# Reshaping a minibinder against a 4Fe-4S ferredoxin-type protein

The surface covered by the binder combined hydrophobic side chains, exposed backbone and a few charges, spread over helices and their adjoining loops. It belonged to a 4Fe-4S ferredoxin-type domain-containing protein from Alphaproteobacteria. All structures and binding effects described here were computed, and none was tested by experiment.

Target sequence: MTDVPDLQRRHFLLGRFAETSQPAEPPVAVITQSCFAHRGVACMSCRDVCPTGAVRFALALGGARPRINTDRCTGCGVCAQACPAEAIRLAPLEAAS

Starting binder, 63 residues: SPSKEEMLRILREALRKARRWIRRLRRMIRDGEGDPKFLRRLYRNGKKLYKRFKDQYDAVRRQ

The two are predicted to dock like this:
Amino acid sequence: MTDVPDLQRRHFLLGRFAETSQPAEPPVAVITQSCFAHRGVACMSCRDVCPTGAVRFALALGGARPRINTDRCTGCGVCAQACPAEAIRLAPLEAAS
Amino acid sequence: SPSKEEMLRILREALRKARRWIRRLRRMIRDGEGDPKFLRRLYRNGKKLYKRFKDQYDAVRRQ
Repeated sequence: MTDVPDLQRRHFLLGRFAETSQPAEPPVAVITQSCFAHRGVACMSCRDVCPTGAVRFALALGGARPRINTDRCTGCGVCAQACPAEAIRLAPLEAAS
Repeated sequence: SPSKEEMLRILREALRKARRWIRRLRRMIRDGEGDPKFLRRLYRNGKKLYKRFKDQYDAVRRQ
């Protein structure tokens, strides 16, 4: 039992999900209000690391705000690992809207 | 927008968390946990991010 959480964490950091997955809808990234950009601090880590360009920043009042294009998101989780605020979660697509 | 004092608190939090993430990556690379090329790329991103927060901190502090 103790090996399963450690393996899942390593797979998450590696972007490997096929080794342990069953057929299911892949998750998508969801950015929460804990994000430093929502608090006025320029960050952009999630955009800088996203391999598919799913993270966009909306140029809005008070600076750039990140948004996830769920059509491009593969659920790889790299942005969540790279987020210093731990503000990004992986969730089912139905819960991401 | 946040006051100068609130911005400094947020930036100190951001710096602390970026440093922690960089340390985690360094440990994983040292211990051979994961793909070293990918982890080194994330490590470089973490260092870039830390500098970005530090520059903002220094700029706010000077106001």

The binder's first helix lay across target F36, R39, G40 and V41 and reached Q81 and P84. Its second helix covered target A42, C43, S45, D48, V49 and V78. Each mutant was made from the best design so far, called the template, and compared with it. Below, mutated residues are always the binder's, and the residues they touch are the target's.

## E6Q + A14K + F38Y

A14 rested against target F36 and F38 against V78, while E6 had no lasting partner. The mutant scored far below the template, and the model could not place it reliably. Lysine may have been too long and polar for the space beside F36, although the other mutations could have contributed.

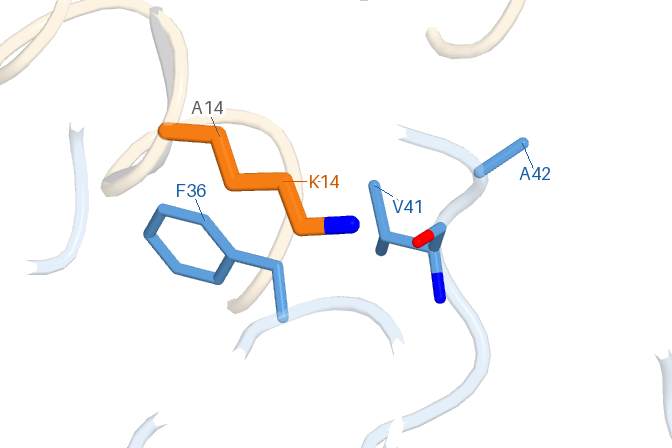
A14K near target F36, V41 and A42, with the mutant laid onto the template's pose (old side chain gray, new orange, target blue). The close-ups each come from a single predicted structure, whose polar contacts are dashed; the text follows the consensus of the predictions, so the two can differ.

## L42E + R52Y + F53M

In the second helix, L42 grazed target V49 and V78, R52 bonded to the C43 backbone and paired with D48, and F53 nestled among V41, C43 and P84. The modelled interaction got much weaker. E42 made only glancing contacts, Y52 met A42, and M53 lay against F36 and V41. Losing the ring at 53, or placing a charge near nonpolar surface, may have been costly.

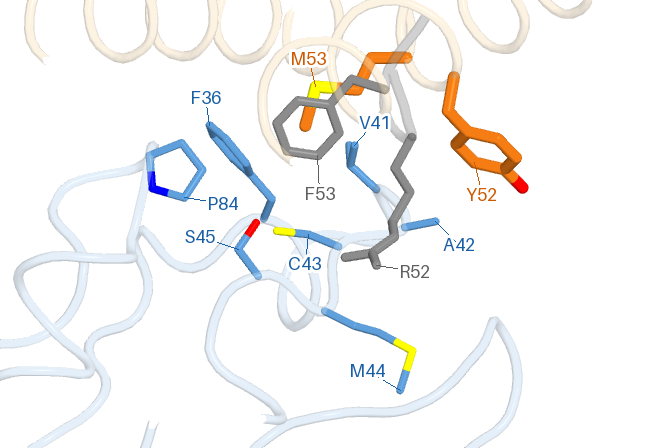
F53M and R52Y with target F36, V41, A42, C43 and P84.

## I10D + N45Q + Q56F

I10 touched target F36, R39 and V41. N45 hydrogen-bonded to S45, and Q56 to the A42 backbone. These mutations were predicted to be very harmful, leaving no trustworthy binding arrangement. Aspartate probably suited the hydrophobic patch poorly, and phenylalanine could not supply glutamine's side-chain hydrogen bond.

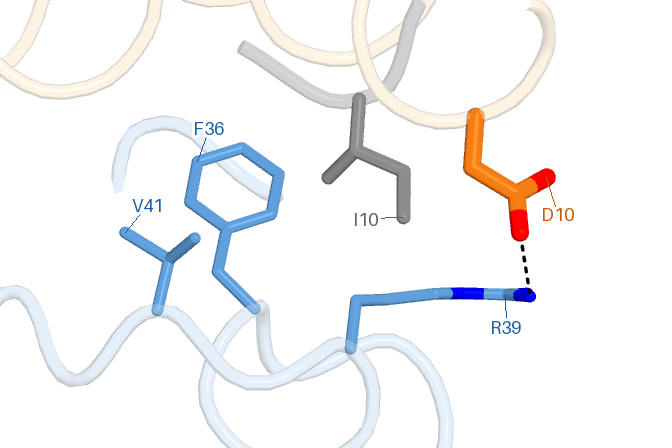
I10D beside target F36, R39 and V41.

## G46Q

G46, in the second helix, had no persistent contact with the target. Glutamine was predicted to be beneficial, and this mutant became the template. Q46 hydrogen-bonded to the target A82 backbone, while binder W21 lost its contact with A82. The new bond may have helped, as may replacing glycine, which tends to destabilize helices.

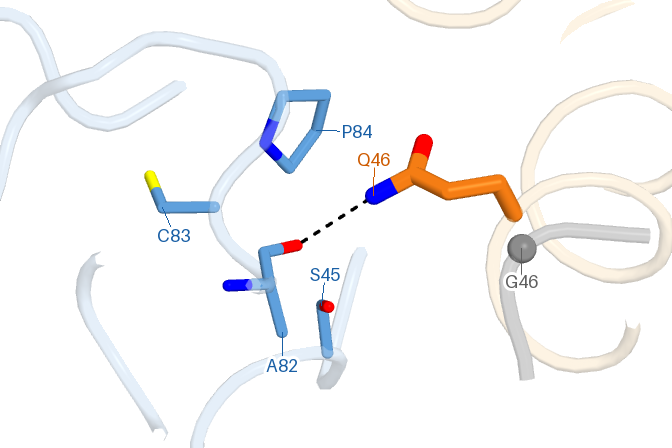
G46Q with target S45, A82, C83 and P84.

## W21K + M28K + F38L

In the new template, W21 bonded to the target C83 backbone and leaned on P84, F38 touched V78 and Q81, and M28 had no steady partner. The mutant was more likely to bind, by the model, and all three mutations were carried forward.

K21 bonded to the Q81 backbone and touched A82, L38 kept V78, and K28 stayed free. Binder R24 gained a salt bridge to E86, R41 met V49, and L42 met Q81. Removing two aromatic side chains may have let their neighbors settle closer, but no single mutation could be credited.

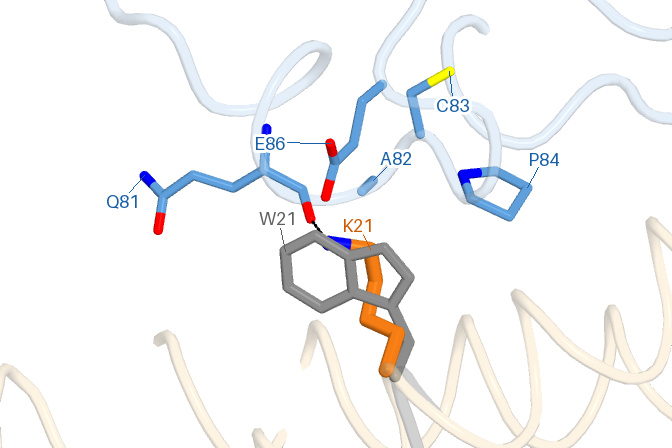
W21K with target Q81, A82, C83, P84 and E86.

## R41Y

R41 lay against target V49 and hydrogen-bonded to its backbone. Tyrosine was predicted to be neutral, so the template stayed. Y41 kept the V49 contact and bonded to the D48 backbone instead, apparently offering an equivalent mix of nonpolar surface and a polar tip.

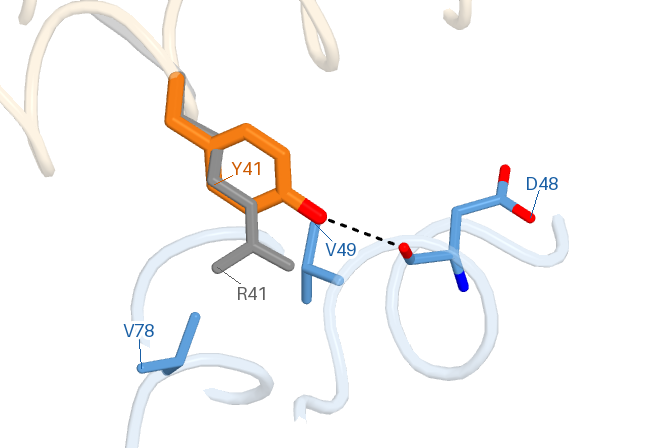
R41Y near target D48, V49 and V78.

## I10V + L11F + Q46N

I10 spanned target F36, R39 and V41, L11 touched V41, and Q46 by now only brushed A82 and P84. This combination scored below the template. F11 kept V41 and N46 bonded to the A82 backbone, but V10 retained only R39. Valine, one carbon smaller than isoleucine, may have been too short to cover the hydrophobic patch.

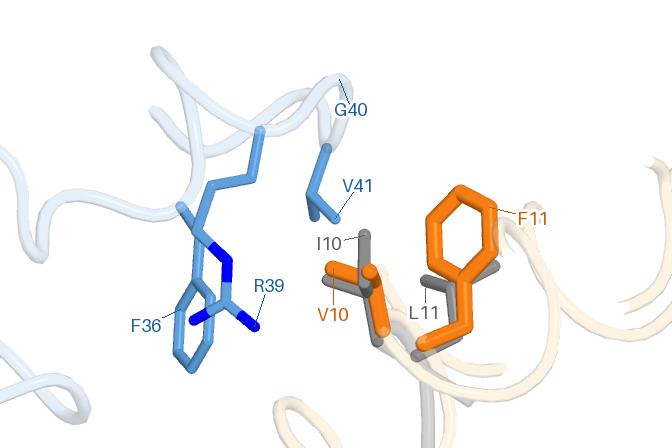
I10V and L11F with target F36, R39, G40 and V41.

## L42Y

L42 sat against target Q81 and A82. With tyrosine there, the modelled interaction got weaker. Y42 kept both contacts and added V78, but binder L38 lost V78 and R24 lost its salt bridge to E86. The larger ring seemed to gain its contact at its neighbors' expense.

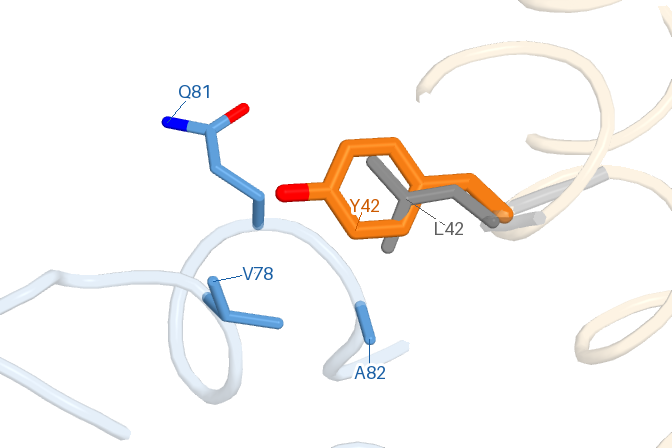
L42Y beside target V78, Q81 and A82.

## K21R + R41E + L42S

K21 bonded to the backbone of target Q81 and R41 to that of V49, while L42 touched Q81 and A82. Together the mutations were predicted to be deleterious. R21 kept its bond and added P84, but E41 and S42 lost their contacts, and binder R24 parted from E86. Those losses probably outweighed anything arginine added.

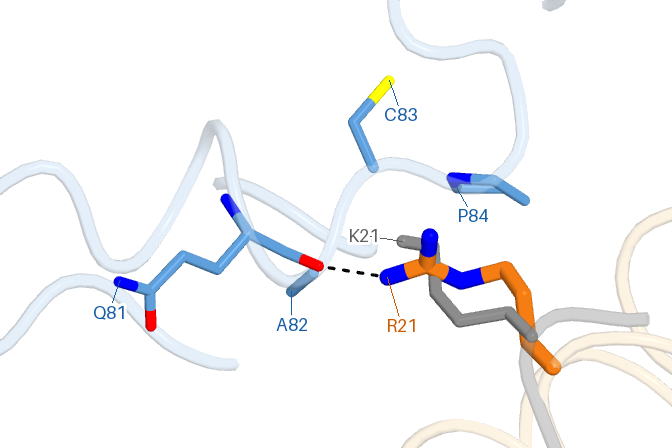
K21R with target Q81, A82, C83 and P84.

## L11F + A18W + R52Y

L11 touched target V41, A18 skimmed P84, and R52 engaged the C43 backbone and D48. By the model, this mutant was far less likely to bind. F11 only grazed V41, and Y52 had no partner. W18 pressed against C43 and P84, while binder L49 and F53 both lost P84, suggesting that tryptophan had crowded them out.

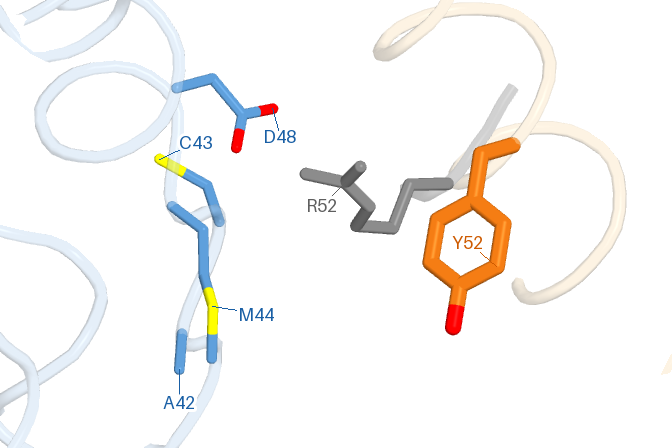
R52Y near target A42, C43, M44 and D48.

## L42V

The template's L42 contacted target Q81 and A82. Valine scored below it. V42 reached only A82, although binder Q46 gained a hydrogen bond to S45. Since tyrosine had also lost ground, leucine seemed to offer a suitable reach without excess bulk.

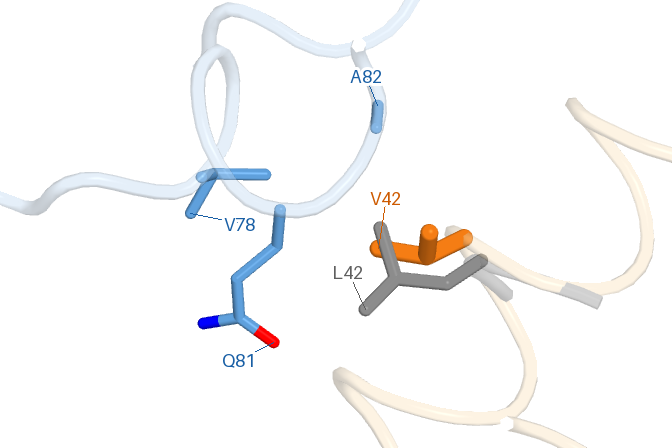
L42V beside target V78, Q81 and A82.

## L11P + E13D + K17E

Along the first helix, L11 touched target V41, E13 met F36 and paired with R39, and K17 lay on P84. The set was predicted to be strongly deleterious. P11 still touched V41, but D13 lost the salt bridge, E17 shifted to F36, and binder I10 lost F36. Proline, which lacks the backbone NH needed for helical hydrogen bonding, was a plausible cause.

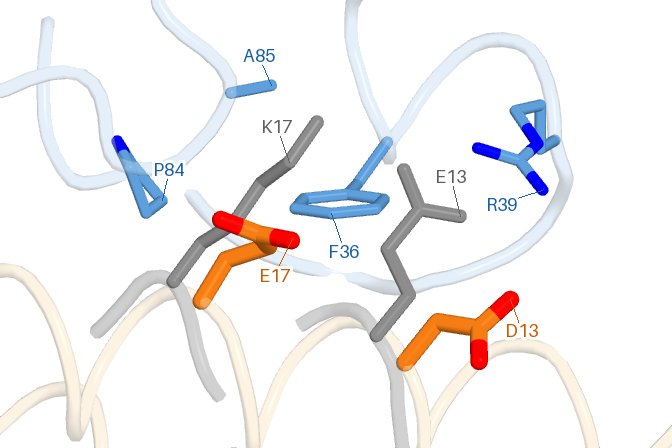
K17E and E13D with target F36, R39, P84 and A85.

## P2W + K21W + N45Y

P2, in a loop, brushed target R39. K21 bonded to the Q81 backbone, and N45 bonded to S45 while touching V49. The modelled interaction became far weaker. W2 had no partner, W21 lay on P84 and E86, and Y45 bonded to D48 while covering S45 and V49. Binder R41 lost its packing against V49, perhaps displaced by the tyrosine, and the lost backbone bond at 21 may also have mattered.

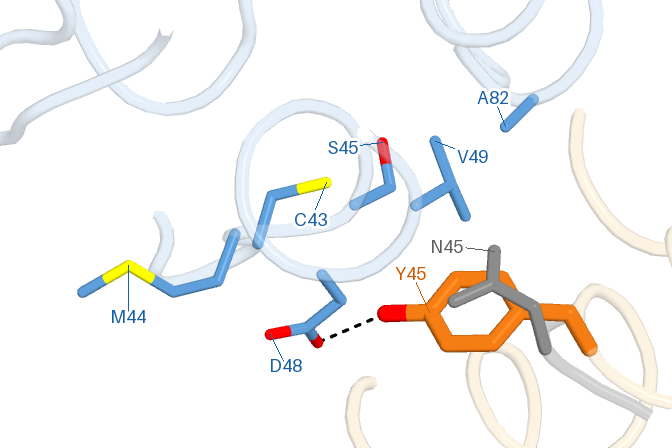
N45Y with target S45, D48, V49 and nearby residues.

## A18S + L49T + R52D

A18 lightly touched target P84, L49 rested on C43 and P84, and R52 held the C43 backbone and D48. The mutant scored above the template and replaced it. S18 still skimmed P84, T49 only brushed C43, S45 and P84, and D52 had no stable partner. These sparser contacts did not explain the gain, but they showed that R52's bonds were dispensable in this combination.

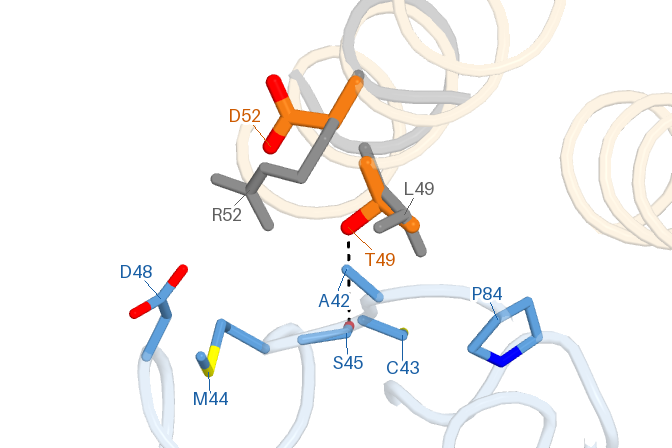
L49T and R52D near target C43, S45, D48 and P84.

## S18F

S18 made only light contact with target P84. Phenylalanine was predicted to be very harmful. F18 settled on P84, and binder P2 and E6 gained R39, but M7 lost G40, L11 lost V41 and E13 lost F36. The ring probably levered the first helix out of position, in keeping with the earlier mutant that carried tryptophan here.

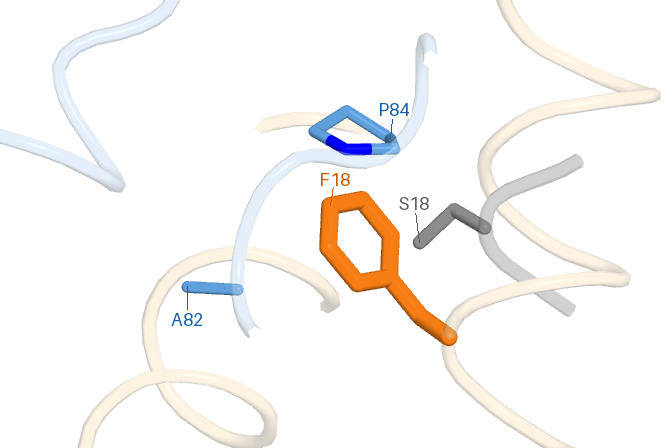
S18F beside target A82 and P84.

## E13D

E13 touched target F36 and formed a salt bridge with R39. Aspartate was predicted to be harmless but brought no gain, and the template was kept. D13 lost F36 yet still paired with R39, suggesting that charge mattered more than length. This also hinted that E13D was not the main problem in L11P + E13D + K17E.

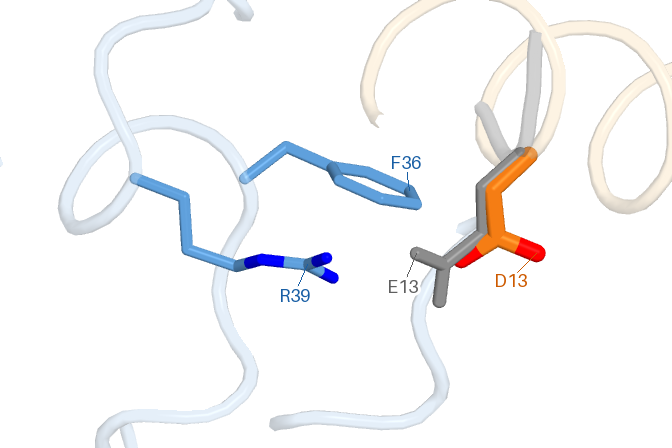
E13D with target F36 and R39.

## The resulting design

The best design carried A18S + W21K + M28K + F38L + G46Q + L49T + R52D. It scored far above the starting binder, and its interface was predicted with confidence.

Final sequence: SPSKEEMLRILREALRKSRRKIRRLRRKIRDGEGDPKLLRRLYRNQKKTYKDFKDQYDAVRRQ

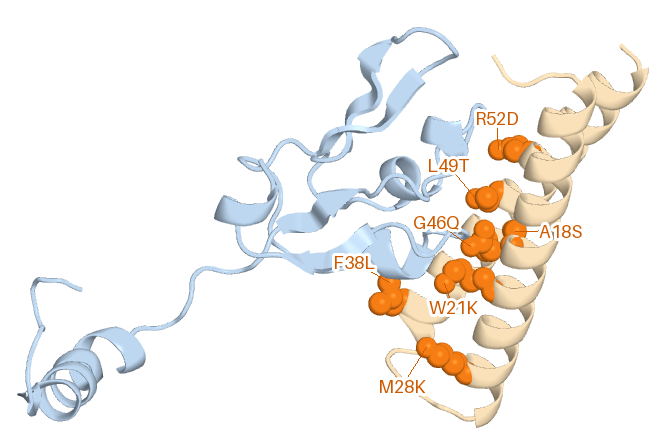
The whole final complex, with the target pale blue, the binder pale orange and side chains that differ from the start as orange spheres.

## What the target wanted from a binder

The predictions favored keeping nonpolar binder residues M7, I10, L11 and A14 over target F36, G40 and V41, with F53 against V41, C43 and P84. Leucines at binder positions 38 and 42 covered target V78, Q81 and A82. Among these positions, only 42 was tested alone, and leucine outscored both a larger and a smaller side chain.

Around this core, the favored design placed hydrogen-bonding side chains: K21, R41 and Q56 reached the target backbone, and N45 met target S45. Binder E13, R24 and K48 complemented the charges of target R39, E86 and D48. Glutamine was preferred to glycine at binder position 46, while 13 tolerated aspartate and 41 tolerated tyrosine.

The predictions most clearly disfavored bulk at binder position 18, opposite target P84. With less certainty, because the mutations came in groups, they argued against charges at binder positions 10, 14 and 42, proline in the first helix, and aromatic rings at 21, 45 and 52. A new contact tended to be a poor trade when it displaced established ones.